The target is a HicB family antitoxin of a type II toxin-antitoxin system from Candidatus Shapirobacteria, possibly just one domain of it.

Target: METKVLNYHIIITPEKLNGKTVYNAYSPTLGVADWGKTAELAISNVKEAIECHLESLNKNKEPIPVEEVSDFMIAYTSVSLTSKHTPDFI

Starting binder: SEEAERRLTEALAAEAGAVLEEYNELVARTTDPDERFDLIEEGRALLRAIAREVPDPDVRLAVLQMVHFVPQ

Backbone model:
């Protein structure tokens, strides 16, 4: 038996649950999500779900999606908005 | 054995289903937001503990998806 280390990008998004802020953690490559009351817990929870998902794929002899470092890029851009009236920002 | 693992998996899945049903009921009749949140976290912790004992990863995944439950 051999252990292989796989790396996945996780998107963290704050959300509301019963009036409280929680953190959703989502793997776009695997389509797996979980949440927690902190970002750290959300990551820990989604890691457990990912490990289970991969174990299931492997047991069923299904292909395991993998990521390359270059598969995800995060960029920031600035745009200008000129308006005669205050826009409704949400 | 294979039979012992199957019986264990079935028992754990039934336990998880019972936990989910119980906590959904408790959350549904609780109006205080802090109490609802505590019940959700408690139910999730129990479901995770059950999931970690499930040998079959397909069933374990199904129990972990119950951990997503909720919200209301």

All structures and binding outcomes here are computed, not measured.

Problem: In the first round, is Pro33Leu + Asp56Lys + Val67Ile + Pro71Glu on the starting binder beneficial, detrimental or neutral?

Solution: Highly detrimental, by prediction, and no reliable pose emerges. Binder Asp56 forms a salt bridge with target Lys59, so a lysine here may turn attraction into repulsion. The other three positions make little or no contact, but their edits cannot be cleared of blame.

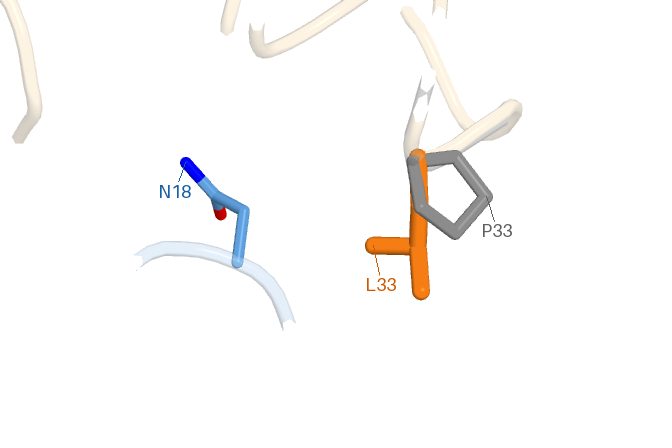
Pro33Leu laid onto the parent's pose near target Asn18, with the old side chain gray, the new one orange and target residues blue. These views use one predicted model apiece and draw its polar contacts as dashes; some don't hold up in repeat predictions, and the text doesn't count them.

Problem: Does Glu41Leu + Arg44Trp + Pro57Val + His68Asn help, hurt or do neither?

Solution: It helps predicted binding and becomes the parent. On the binder's second helix, Trp44 gives up arginine's salt bridge to target Asp34 and hydrogen bond to the target Trp35 backbone, but still packs against that tryptophan. On the third helix, Val57 touches target Cys52 instead of Lys59, while Asn68 keeps the hydrogen bond to target Ala33's backbone and adds one to Trp35. Leu41 makes no lasting contact. The gain belongs to the set as a whole.

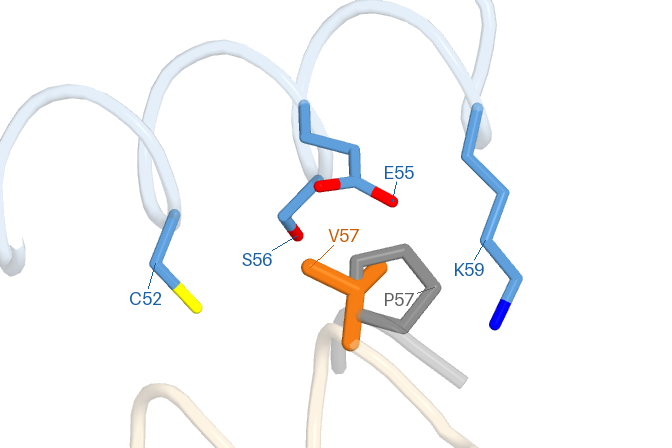
Pro57Val beside target Cys52, Glu55, Ser56 and Lys59.

Problem: Is Pro33Ala + Val57Ile + Asp58Ala + Gln65Glu better than the parent, worse or the same?

Solution: Far worse in the prediction, with no dependable placement on the target. Binder Asp58 hydrogen-bonds to target Ser56 and Asn60 and pairs with Lys59. Alanine can do none of this, making it a plausible but unproven culprit.

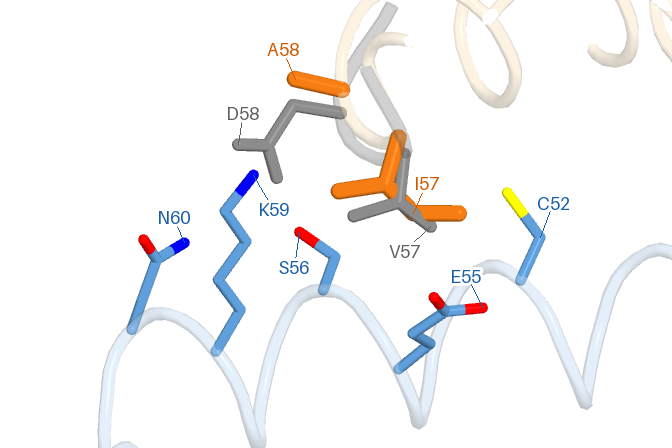
Val57Ile and Asp58Ala near target Ser56, Lys59 and Asn60.

Problem: Which label fits Arg36Tyr + Arg48Met + Asp58Gln: beneficial, detrimental or neutral?

Solution: Strongly detrimental, as computed, and the pose is again uncertain. In the parent, Arg36 hydrogen-bonds to target Asn18, Arg48 holds target Asp34 and the Trp35 backbone, and Asp58 pairs with target Lys59. Removing all three charges probably strips away too many polar anchors.

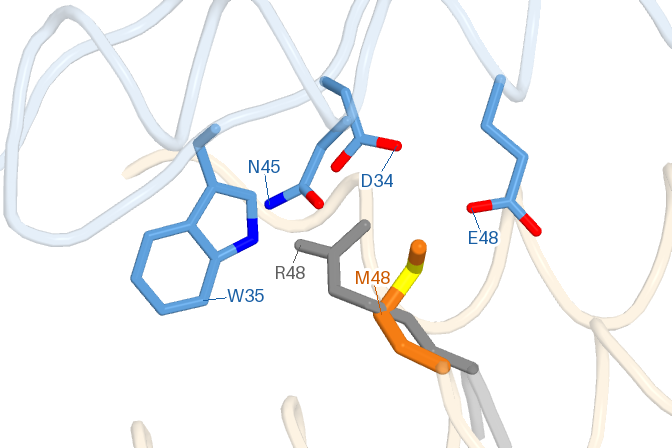
Arg48Met near target Asp34, Trp35, Asn45 and Glu48.

Problem: Does Leu64Phe help, hurt or make no difference?

Solution: It helps greatly in the model and is carried forward. Leucine, on the binder's third helix, packs against target Cys52, whereas phenylalanine also reaches Glu48. The broad ring likely covers this target helix more fully. The binder's tail gains contacts with target Glu15 and Trp35 too, although Val57 loses Cys52.

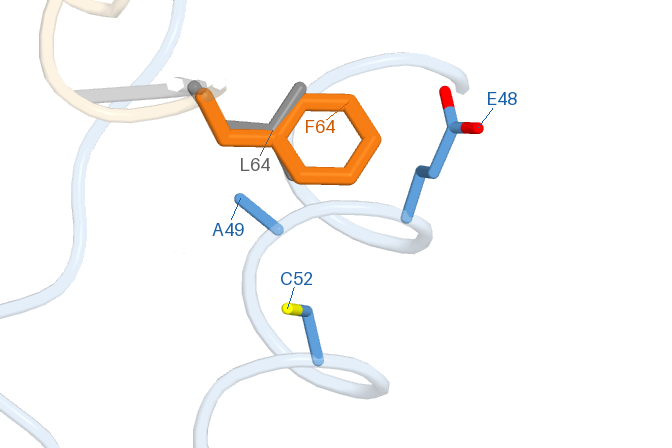
Leu64Phe beside target Glu48, Ala49 and Cys52.

Problem: Is Arg29Ala + Phe37Tyr + Ala45Asn better, worse or the same?

Solution: Better, by prediction, so this is the new parent. Binder positions 29 and 45 have no steady contact, and Tyr37 lies on target Leu17, Lys20 and Val22 just as phenylalanine does. Elsewhere, Trp44 gains target Val22 and Phe64 gains target Ala49, while some contacts with target Trp35 are traded. The interface may settle differently, but no single edit explains it.

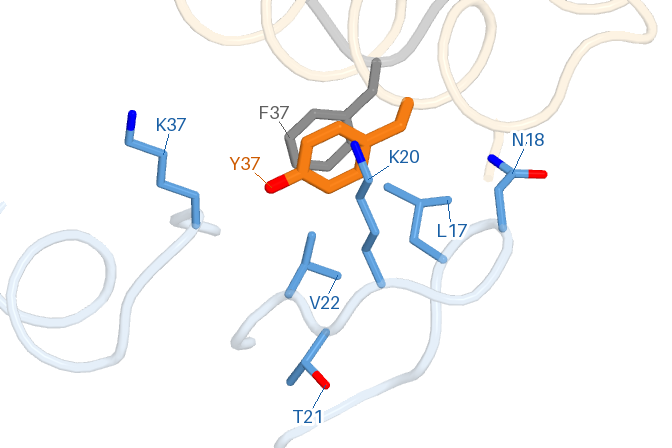
Phe37Tyr beside target Leu17, Lys20 and Val22.

Problem: Is Tyr37Phe + Trp44Arg + Glu53Gln + Ala62Arg beneficial, detrimental or neutral?

Solution: Very detrimental to predicted binding. Arg44 recovers its salt bridge with target Asp34 but loses tryptophan's contact with target Val22, and binder Arg48 lets go of the target Trp35 backbone. Phe37 keeps the same partners, and positions 53 and 62 stay out of contact. Aromatic packing at 44 may be worth more than the charge pair.

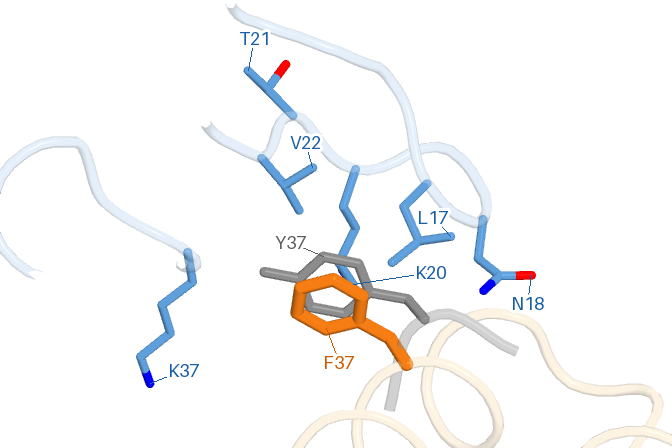
Tyr37Phe near target Leu17, Lys20 and Val22.

Problem: Does Pro33Thr + Arg52Asn + Val57Tyr + Phe64His help, hurt or do neither?

Solution: It hurts badly in the model. His64 loses target Cys52, Tyr57 loses target Lys59, and Asn52 reduces a salt bridge with target Glu48 to a hydrogen bond. Thr33 still touches target Asn18. A smaller, more polar ring at 64 is a reasonable suspect, given what phenylalanine achieves alone.

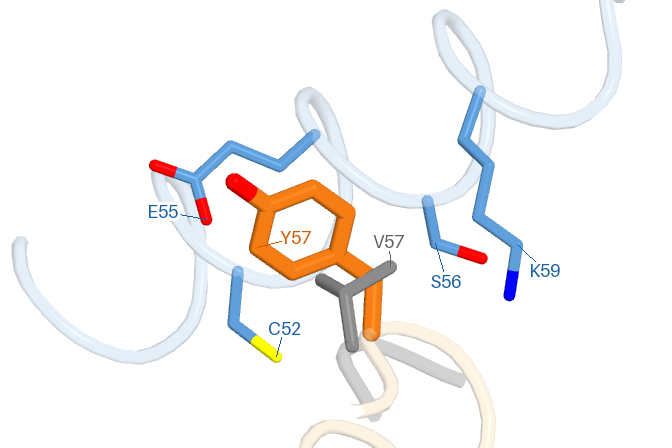
Val57Tyr near target Cys52, Glu55, Ser56 and Lys59.

Problem: Is Val59Ala better than the parent, worse or the same?

Solution: About the same, as predicted, so the parent stays. Although position 59 lies on the binder's third helix, neither side chain holds a contact with the target.

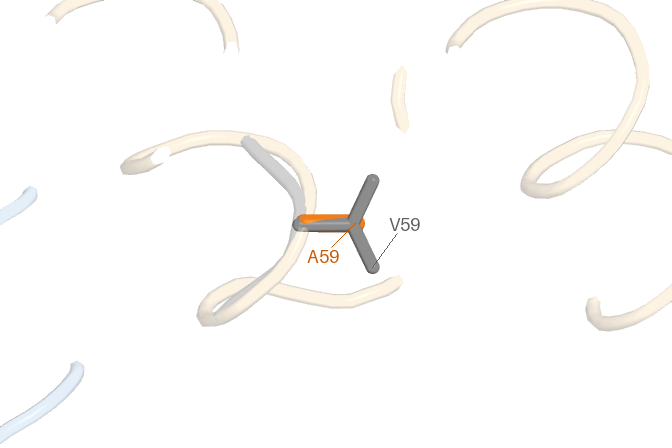
Val59Ala, with no target residue close enough to draw.

Problem: Is Asn68Trp beneficial, detrimental or neutral?

Solution: Sharply detrimental in the prediction. Tryptophan retains the hydrogen bond to target Ala33's backbone and adds packing on Val32, but the bond to target Trp35 disappears. Binder Gln72 loses Trp35 as well. This spot seems to suit a compact polar group that can bond to both partners.

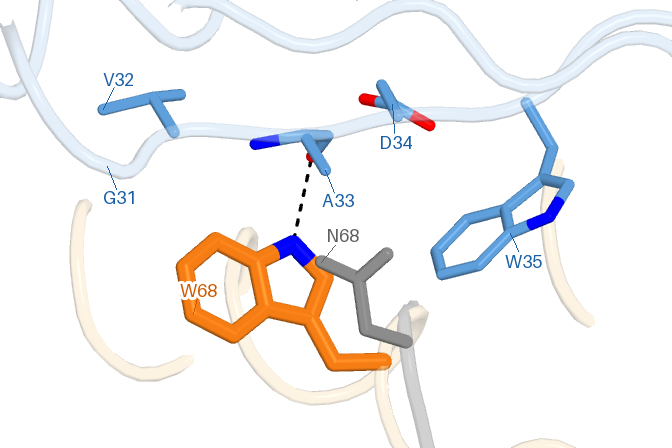
Asn68Trp beside target Val32, Ala33 and Trp35.

Problem: Does Leu46Arg help, hurt or make no difference?

Solution: It makes little computed difference and is not kept. Position 46, on the binder's second helix, has no steady target contact either way. Binder Tyr37 slips off target Leu17 at no evident cost.

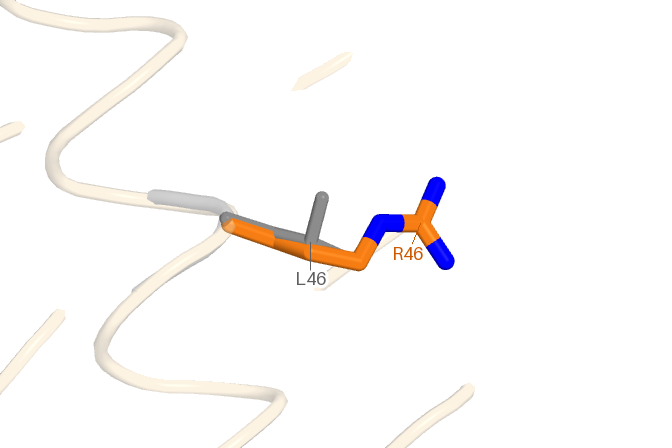
Leu46Arg, with no target residue within drawing range.

Problem: Is Leu8Arg + Ala13Ser + Gln72Arg better, worse or the same?

Solution: Much the same in the model, leaving the parent in place. The two edits in the binder's first helix make no lasting contact. At its C-terminus, Arg72 keeps target Trp35 and trades packing on Leu17 for a salt bridge with Glu15.

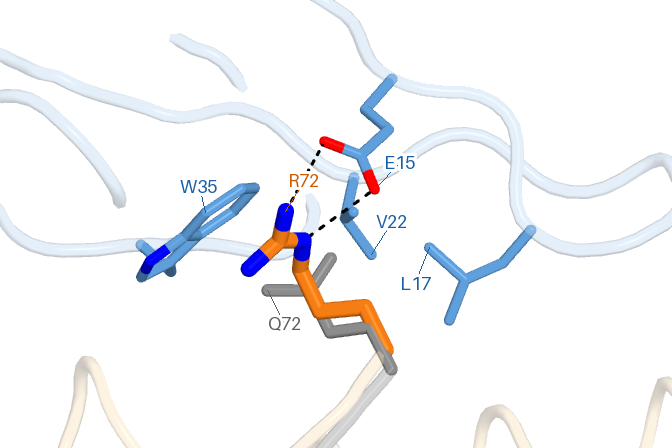
Gln72Arg beside target Glu15, Leu17 and Trp35.

Problem: Which label fits Asp34Ala + Pro71Lys + Gln72Arg: beneficial, detrimental or neutral?

Solution: Neutral, by prediction, and not carried forward. Binder Ala34 drops the salt bridge to target Lys20, Arg72 again pairs with target Glu15, and Lys71 finds no partner. Either the bridges offset each other or neither matters much.

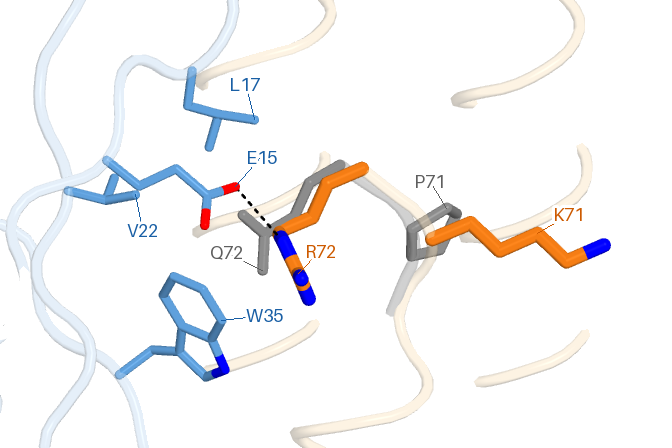
Gln72Arg and Pro71Lys, with target Glu15, Leu17 and Trp35.

Problem: Does Gln72Arg alone help, hurt or do neither?

Solution: Neither, as computed, so glutamine stays. The salt bridge with target Glu15 forms again and the Leu17 contact goes. A charge pair at a chain end may be too exposed to add much. This also suggests that binder Asp34's bridge is dispensable.

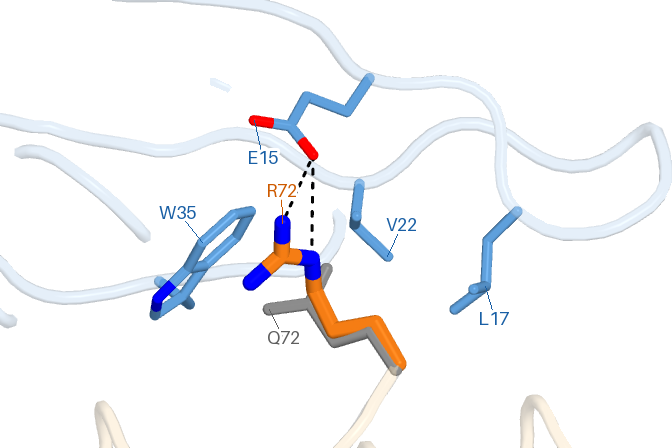
Gln72Arg near target Glu15, Leu17, Val22 and Trp35.

Problem: Is Ile40Leu better than the parent, worse or the same?

Solution: Far worse for predicted binding. Both isomers pack against target Leu17 from the binder's second helix, yet with leucine, binder Leu41, Trp44 and Phe64 lose target Lys37, Val22 and Ala49, respectively. Moving the side chain's branch point may shift how the whole binder sits.

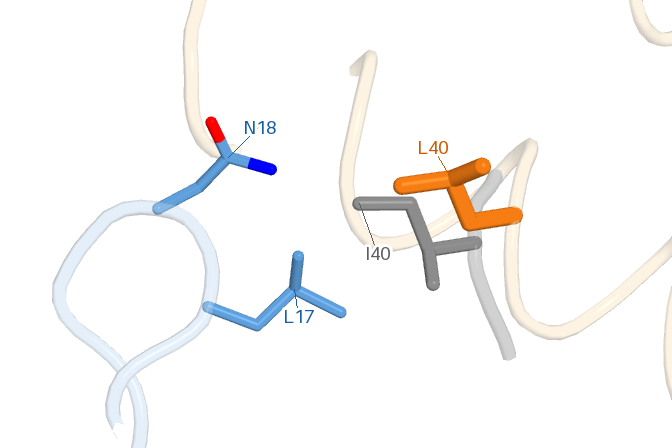
Ile40Leu beside target Leu17 and Asn18.

Problem: Is Asp34Ser + Tyr37Phe + Trp44His + Val57Pro beneficial, detrimental or neutral?

Solution: Detrimental in the model, so the parent stands. His44 hydrogen-bonds to target Asp34 but loses Val22, and binder Arg48 and Asn68 lose their hydrogen bonds to target Trp35. Ser34 only grazes target Lys20, while Phe37 and Pro57 keep their partners. Both rounds that replace Trp44 also remove Tyr37, so their roles cannot be separated.

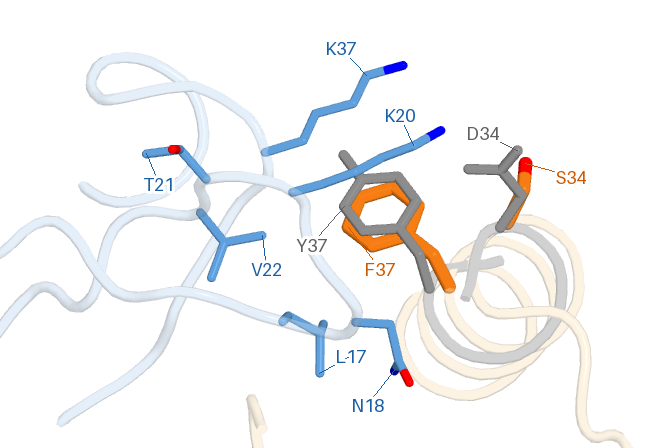
Tyr37Phe and Asp34Ser, with target Leu17, Lys20 and Val22.

The best design comes from round six and carries Arg29Ala + Phe37Tyr + Glu41Leu + Arg44Trp + Ala45Asn + Pro57Val + Leu64Phe + His68Asn. It is predicted to bind far better than the start, with a confidently modelled interface.

Final binder: SEEAERRLTEALAAEAGAVLEEYNELVAATTDPDERYDLILEGWNLLRAIAREVPDVDVRLAVFQMVNFVPQ

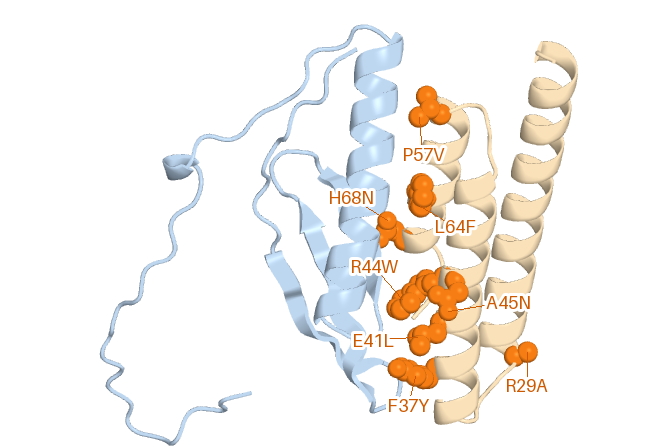
The final complex, with the target pale blue, the binder pale orange and side chains that differ from the start as orange spheres.

For this target, the predictions favor a binder that grips with its second and third helices. Single edits give the firmest preferences: phenylalanine over leucine at 64, against target Glu48, Ala49 and Cys52; isoleucine over leucine at 40, against target Leu17; and compact, polar asparagine over tryptophan at 68, bonded to target Ala33 and Trp35.

Grouped edits more tentatively favor the aromatics Tyr37 and Trp44 over the target's Leu17, Val22 and Trp35. They also favor keeping binder Arg48 and Arg52 opposite target Asp34 and Glu48, and binder Asp56 and Asp58 beside target Lys59. The predictions argue against removing these charges or putting smaller, polar side chains at 44 and 64, and show no gain from an extra salt bridge at the binder's tail.